Designing a nanobody against an NrdH-like glutaredoxin

Our target is an NrdH-like glutaredoxin, a small protein of the thioredoxin fold family.

Target sequence: MTTPITLWTKPNCVQCNAVKRRLVEGLTHQANLSPEQVKQDWQRLIELGRVQEFDLTEPEHADTLKYFKEVLGYSSAPVTEYKNSAVPDMNFPGYNPAEIDKMIERWKSDHEADAARS

Starting nanobody: EVQLVESGGGLVQPGGSLRLSCAASGFTFENWYMSWVRQAPGKGLEWVSYIDNYGYLTNYADSVKGRFTISRDNSKNTLYLQMNSLRAEDTASYYCARIDQFDEELTVWGQGTLVTVSS

A model of the two together, with the target as the first chain:
């Protein structure tokens, strides 16, 4: 059972695509993927429960957007979030390759030993 | 308490260069996309450039592409605009602004710095 990395997006978001690419390549150990391969592998990662994606501008996410803006001070898309039952939660706004890589390594540490046994 | 303060404007000859600075305070600068806009005397606002919150993505208006370079230093809470090969039509008050990426609005503006390109 896996806890997904959550990507909070908006429509027409170039940085959202950059974050997706780095997540896909890091989680699947691939490099130099085409945009089409990134889209396909992103959907595959969703189906596997490794990532999930929500449009943060939809009205049903208004409380989450308010929290990111007013409590965390985030006003850059996307917001990338990983919440494993323990503290600390990980999140950051925008495209930051160092934060993405750190989150992938934490995700792998939490899940890949267990996935090898499944 | 949120403040943006532009500086570096002045009088310059055509073909010259200027570097504008925008000092930010009162908010977490690295969480915000930033923009430069300008207003020529008697004209409307014209968008010039934006930069994402960590500086990995930039974009420019066609009128300045190849001549202007936007940059930021998040450790100094400062936005920059390097303006090269200046032309008379670049004469304007230049403003920095922060962008709320989710509302796609410029939510805070500086008071501007005047650039005059004249021989």
């Amino acid at each position: 059972m896996t806890t997904p990395i959550t990507l909070w997006t908006k429509p027409n978001c170039v940085q959202c695509n950059a974050v997706k690419r780095r997540l896909v390549e890091g989680l699947t150990h691939q490099a130099n993927l085409s945009p089409e391969q990134v889209k396909q592998d992103w959907q595959r990662l969703i189906e596997l429960g490794r990532v999930q994606e929500f449009d943060l501008t939809e009205p049903e996410h208004a409380d989450t957007l308010k929290y990111f803006k007013e409590v965390l001070g985030y006003s850059s898309a996307p917001v990338t979030e990983y919440k494993n039952s323990a503290v600390p939660d990980m999140n950051f706004p925008g495209y930051n390759p160092a934060e993405i890589d750190k989150m992938i390594e934490r995700w792998k540490s939490d899940h890949e030993a267990d996935a090898a046994r499944s | 308490e949120v403040q943006l303060v532009e500086s570096g404007g002045g009088l310059v000859q055509p073909g010259g260069s200027l570097r504008l600075s925008c000092a930010a305070s009162g908010f977490t600068f690295e969480n915000w996309y930033m923009s430069w806009v300008r207003q020529a005397p008697g004209k409307g606002l014209e968008w010039v450039s934006y930069i994402d919150n960590y500086g990995y993505l930039t974009n420019y208006a066609d009128s300045v592409k190849g001549r202007f370079t936007i940059s930021r230093d998040n450790s100094k809470n400062t936005l920059y605009l390097q303006m090269n090969s200046l032309r008379a039509e670049d004469t304007a008050s230049y403003y920095c602004a922060r962008i709320d990426q989710f509302d796609e609005e410029l939510t805070v503006w500086g008071q501007g710095t005047l650039v005059t390109v004249s021989s």

Both chains are numbered sequentially, so nanobody positions follow no antibody scheme. All structures here are computed, and every verdict on binding comes from a prediction rather than a measurement.

The site is largely made of loops. The target's Gly73 to Ala77 loop meets the nanobody's CDR1 and CDR3, with the target's Lys10 and Lys69 also facing CDR3. CDR2 reaches the target's helical Gln15 and the stretch from Pro93 to Pro97. Each trial mutates the nanobody and is compared with the reference, the best design so far.

We begin with Tyr54Trp in CDR2, and the predicted effect is positive. The tyrosine rests against the target's Asn96. Tryptophan keeps that contact, reaches Tyr95 and hydrogen bonds to the backbone of Pro93. Its larger ring, with an NH donor, seems to suit this patch, and the variant becomes the reference.

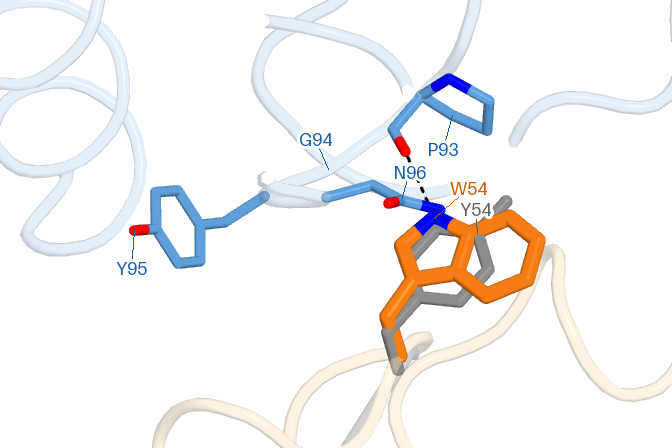
Tyr54Trp beside the target's Pro93 to Asn96, with the old side chain gray, the new one orange and target residues blue. Each close-up shows one of several predicted models, with close polar atoms joined by dashes; a bond that most other predictions lack is treated as absent in the text.

Nearby in CDR2, Tyr56Arg is computed to be strongly unfavorable. The tyrosine lies against the target's Tyr95 and Pro97, while the arginine variant yields no reliable pose. A flexible, charged chain is plausibly a poor partner for those rings.

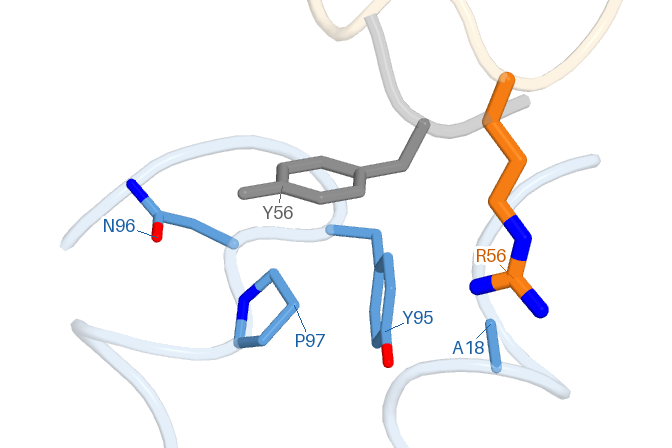
Tyr56Arg with the target's Ala18, Tyr95, Asn96 and Pro97.

With Ile99Asp in CDR3, predicted affinity is essentially unchanged. Either residue only grazes the target's Ser75. Elsewhere, the nanobody's Tyr33 loses hydrogen bonds and its Asn53 and Gln101 gain some, perhaps an even exchange. We keep isoleucine.

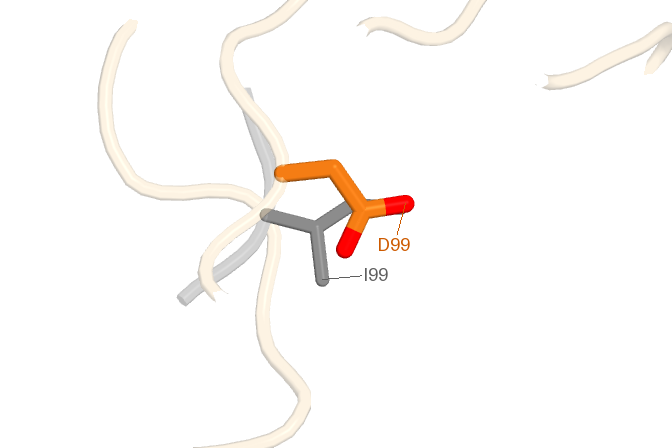
Ile99Asp, with no target residue close enough to be drawn.

Gln101Phe, also in CDR3, is predicted to impair binding severely. Glutamine hydrogen bonds to the backbone of the target's Ala77. Phenylalanine preserves the main-chain bond to Ser75 and leans on Lys10 and Ala77, but its ring cannot supply that side-chain bond. This spot appears to need a polar tip.

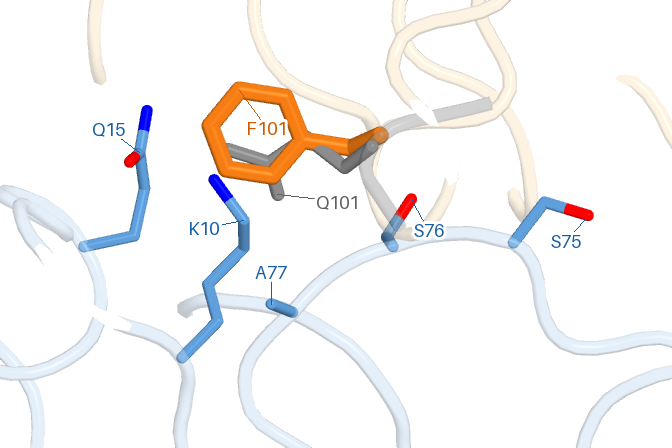
Gln101Phe among the target's Lys10, Gln15 and Ser75 to Ala77.

Further along CDR3 comes Leu106Asp, and the modelled interface improves. Neither residue makes a persistent contact with the target here, so the contacts do not explain the gain. The aspartate is carried forward alongside Trp54.

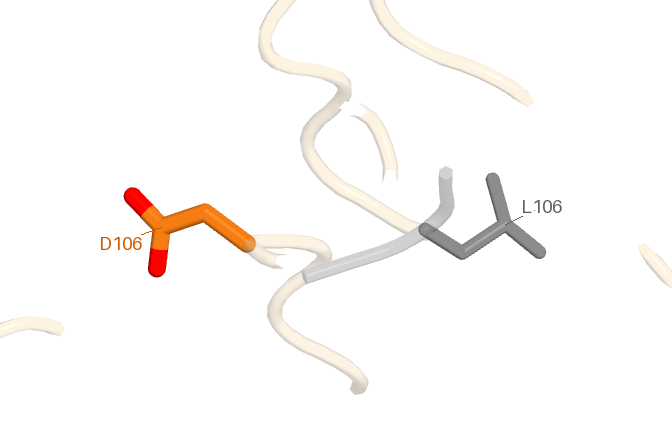
Leu106Asp, with the old binder laid onto the new pose and no target residue close enough to be drawn.

For Asp100Glu in CDR3, predicted affinity is lower. Glutamate retains the aspartate's salt bridge to the target's Lys69 and adds a hydrogen bond to Ser75. However, among other shifts, the nanobody's Asn31 and Asn53 lose bonds to the target's backbone at Ser76 and Pro93, respectively. The longer side chain may nudge the other loops out of position.

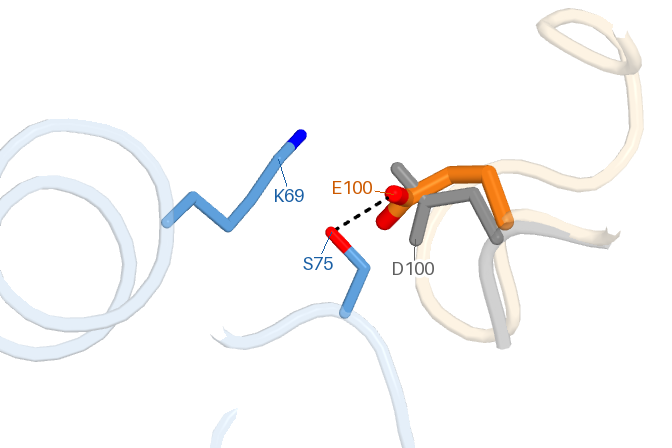
Asp100Glu with the target's Lys69 and Ser75.

Tyr50Arg, in CDR2, is computed to be neutral. The tyrosine just brushes the target's Gln15, and arginine finds no lasting partner. There seems to be little to lose at this edge of the interface, and the reference stands.

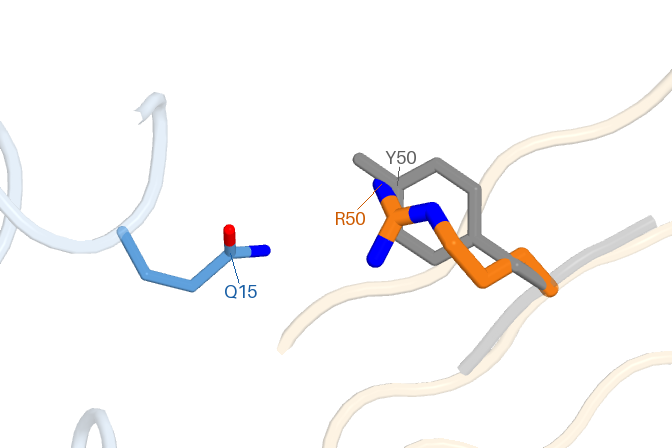
Tyr50Arg near the target's Gln15.

Trp54Tyr restores the original CDR2 residue, and the predicted effect is negative. Contact with the target's Asn96 survives, but the hydrogen bond to the Pro93 backbone disappears. This mirrors the first trial and supports the idea that the bond contributes. Tryptophan stays.

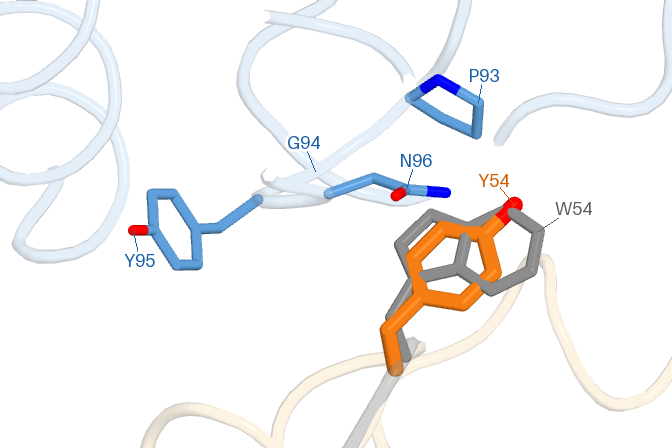
Trp54Tyr beside the target's Pro93 to Asn96.

We meet Tyr56Arg again, now with Trp54 and Asp106 in place, and the modelled interface deteriorates sharply. This time there is a pose, with arginine against the target's Tyr95 and Pro97, just where tyrosine sits. Touching the same residues is apparently not enough, and the shape and chemistry of the contact probably matter.

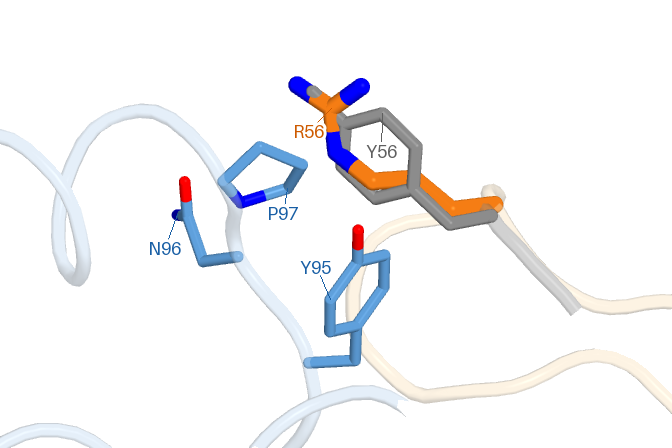
Tyr56Arg against the target's Tyr95, Asn96 and Pro97.

Leu57Thr in CDR2 leaves predicted binding about where it was. Leucine's packing against the target's Gln15 gives way to a hydrogen bond from threonine. The nanobody's Asp52 also bonds to Gln15, while its Tyr33 lets go. The glutamine seems to trade partners at little cost, and leucine remains.

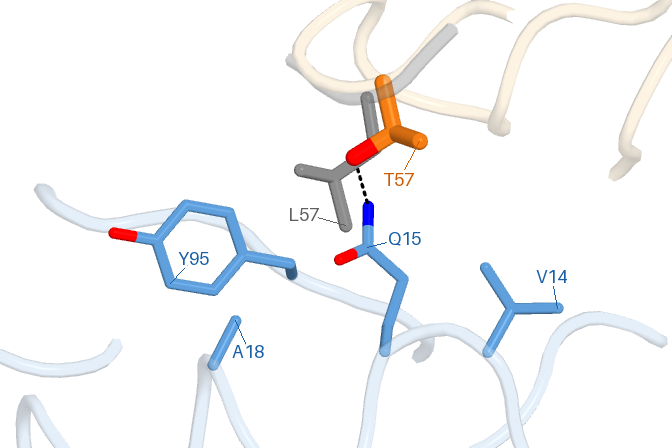
Leu57Thr with the target's Val14, Gln15, Ala18 and Tyr95.

Back in CDR3, Asp100Leu has a strongly negative predicted effect. The variant cannot be placed on the target with confidence. Leucine is close to aspartate in size but cannot form the salt bridge to the target's Lys69. Taken with the glutamate result, this suggests that charge matters most here, and length matters too.

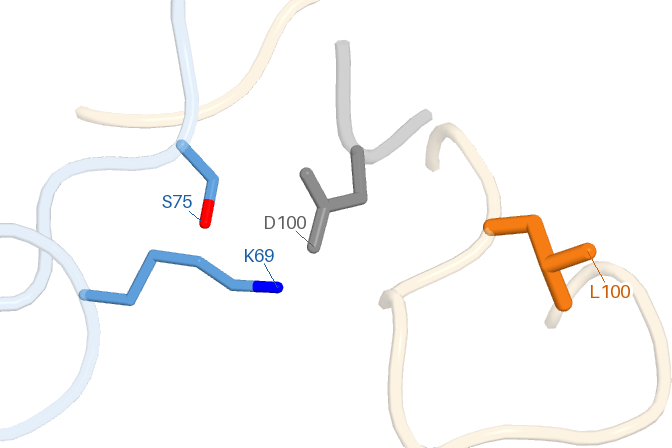
Asp100Leu with the target's Lys69 and Ser75, the variant laid onto the earlier design's pose.

In CDR2, Tyr56Leu is computed to be unfavorable. Leucine still touches the target's Tyr95 and Pro97, and the nanobody's Tyr33 and Leu57 pick up contact with Val14. The penalty is milder than for arginine, so hydrophobic character may help, but a broad aromatic face likely fits those rings better.

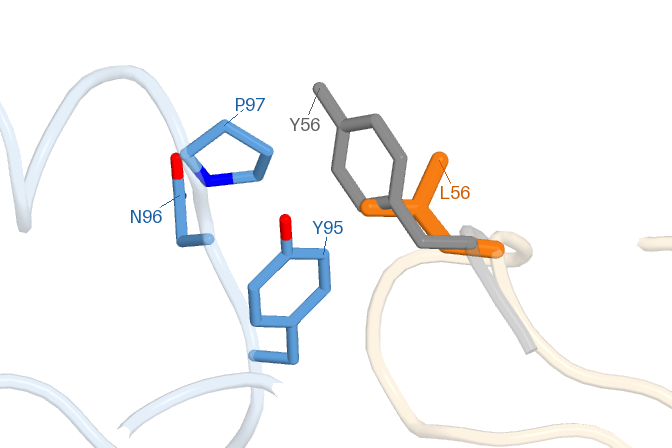
Tyr56Leu against the target's Tyr95, Asn96 and Pro97.

When we try Asp52Glu in CDR2, predicted affinity is much lower. Aspartate only skims the target's Gln15 and Tyr95, whereas glutamate presses against Gln15. Meanwhile the nanobody's Asn31, Tyr33 and Asn53 each lose a contact with the target's Ser76, although Asn53 gains a hydrogen bond there. The extra length may lever the binder away from that central loop.

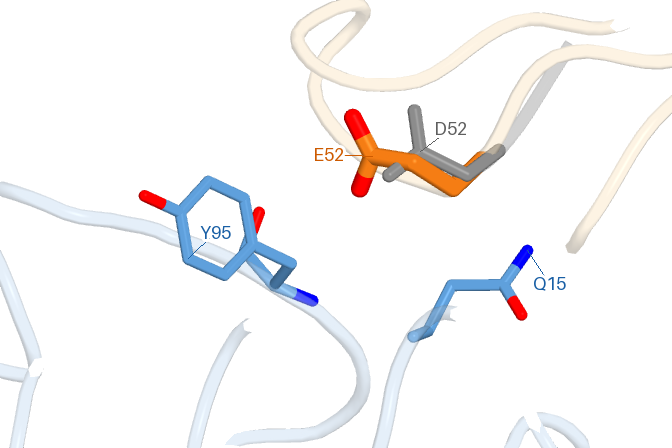
Asp52Glu with the target's Gln15 and Tyr95.

In CDR1, Asn31Gly is predicted to improve binding greatly. Asparagine packs against the target's Gly73 and Tyr74, and hydrogen bonds to the Gly73 backbone and to Ser76. Glycine gives up the side-chain contacts, but its backbone keeps a bond to Ser76 and now pairs with the backbone of Ser75. The nanobody's Thr28 reaches the target's Leu72 and Gly73, and its Trp32 reaches Lys69, although its Tyr33 leaves Gln15. Removing the side chain probably lets CDR1 settle closer along the target's loop. This variant becomes the reference.

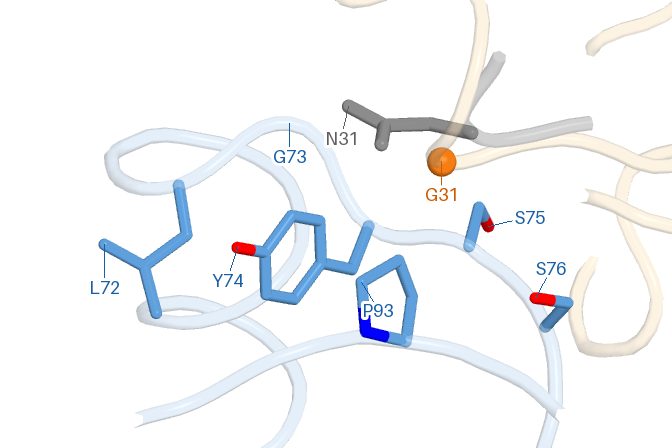
Asn31Gly with the target's Leu72 to Ser76 and Pro93.

With Leu57Pro in CDR2, the modelled interface deteriorates severely. Leucine now packs against the target's Val14 and Gln15, and proline holds on to neither. CDR1 gains backbone bonds to the target's Ser76, but the nanobody's Thr28 and Asn53 lose hydrogen bonds. Since threonine is tolerated here on an earlier reference, proline's rigid ring and missing backbone NH may be distorting CDR2.

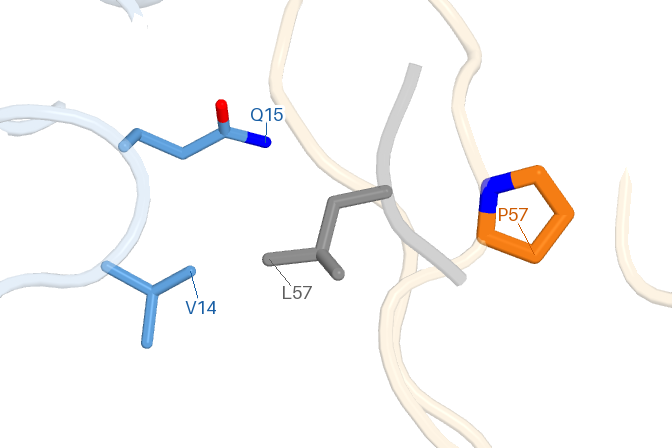
Leu57Pro with the target's Val14 and Gln15.

Gln101Glu in CDR3 makes no appreciable difference to predicted affinity. Glutamate keeps the bonds to the target's Ser75 and Ala77, which fits the polar preference suggested by phenylalanine. It also adds a salt bridge to Lys10, a gain perhaps offset by the cost of stripping water from the charges. We keep glutamine.

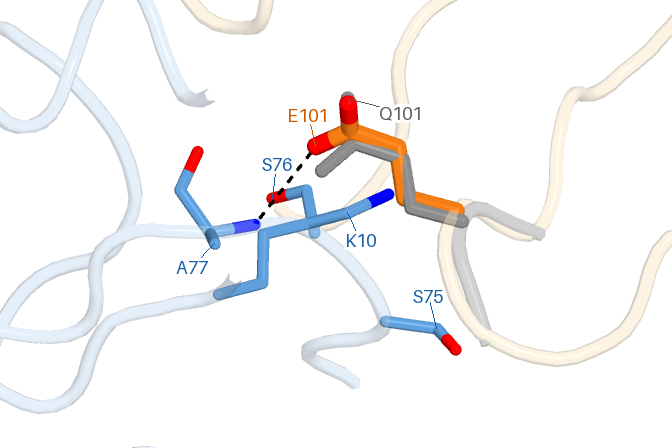
Gln101Glu with the target's Lys10 and Ser75 to Ala77.

The best design overall therefore carries Asn31Gly, Tyr54Trp and Leu106Asp. Its modelled interface is confident, and it is predicted to bind far better than the start. In this complex Asp106 forms a salt bridge with the target's Lys69, a contact not seen when the mutation is first introduced.

Final nanobody: EVQLVESGGGLVQPGGSLRLSCAASGFTFEGWYMSWVRQAPGKGLEWVSYIDNWGYLTNYADSVKGRFTISRDNSKNTLYLQMNSLRAEDTASYYCARIDQFDEEDTVWGQGTLVTVSS

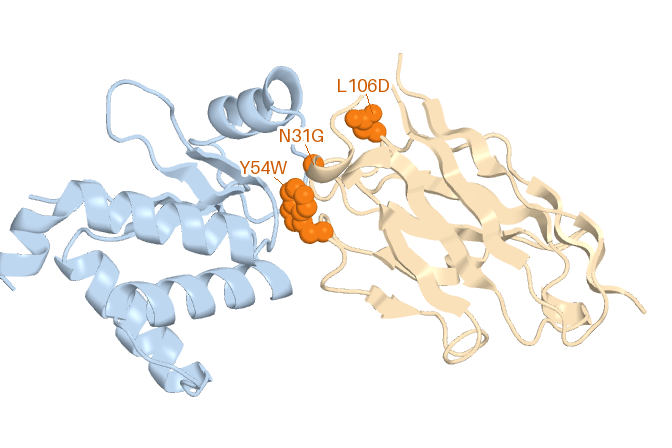
The whole final complex, with the target pale blue, the binder pale orange and side chains that differ from the start as orange spheres.

So what does this target want from a binder? The predictions favor close hydrogen bonding along its Gly73 to Ala77 loop, with glycine at nanobody position 31 and a polar glutamine or glutamate at 101. They favor a short acid at 100, facing the target's Lys69, and aspartate over leucine at 106. Against the target's Pro93 to Pro97 stretch they favor aromatic residues, tryptophan at 54 and tyrosine at 56. Near the target's Gln15 they favor aspartate at 52 and leucine or threonine at 57. The nanobody's Phe102 also packs broadly, including against the target's Leu56 and Leu65, though no trial tests it, while positions 50 and 99 tolerate the changes tried.

The predictions argue against lengthening the acids at 52 and 100, putting leucine at 100 or phenylalanine at 101, replacing the ring at 56 with arginine or leucine, and introducing proline at 57.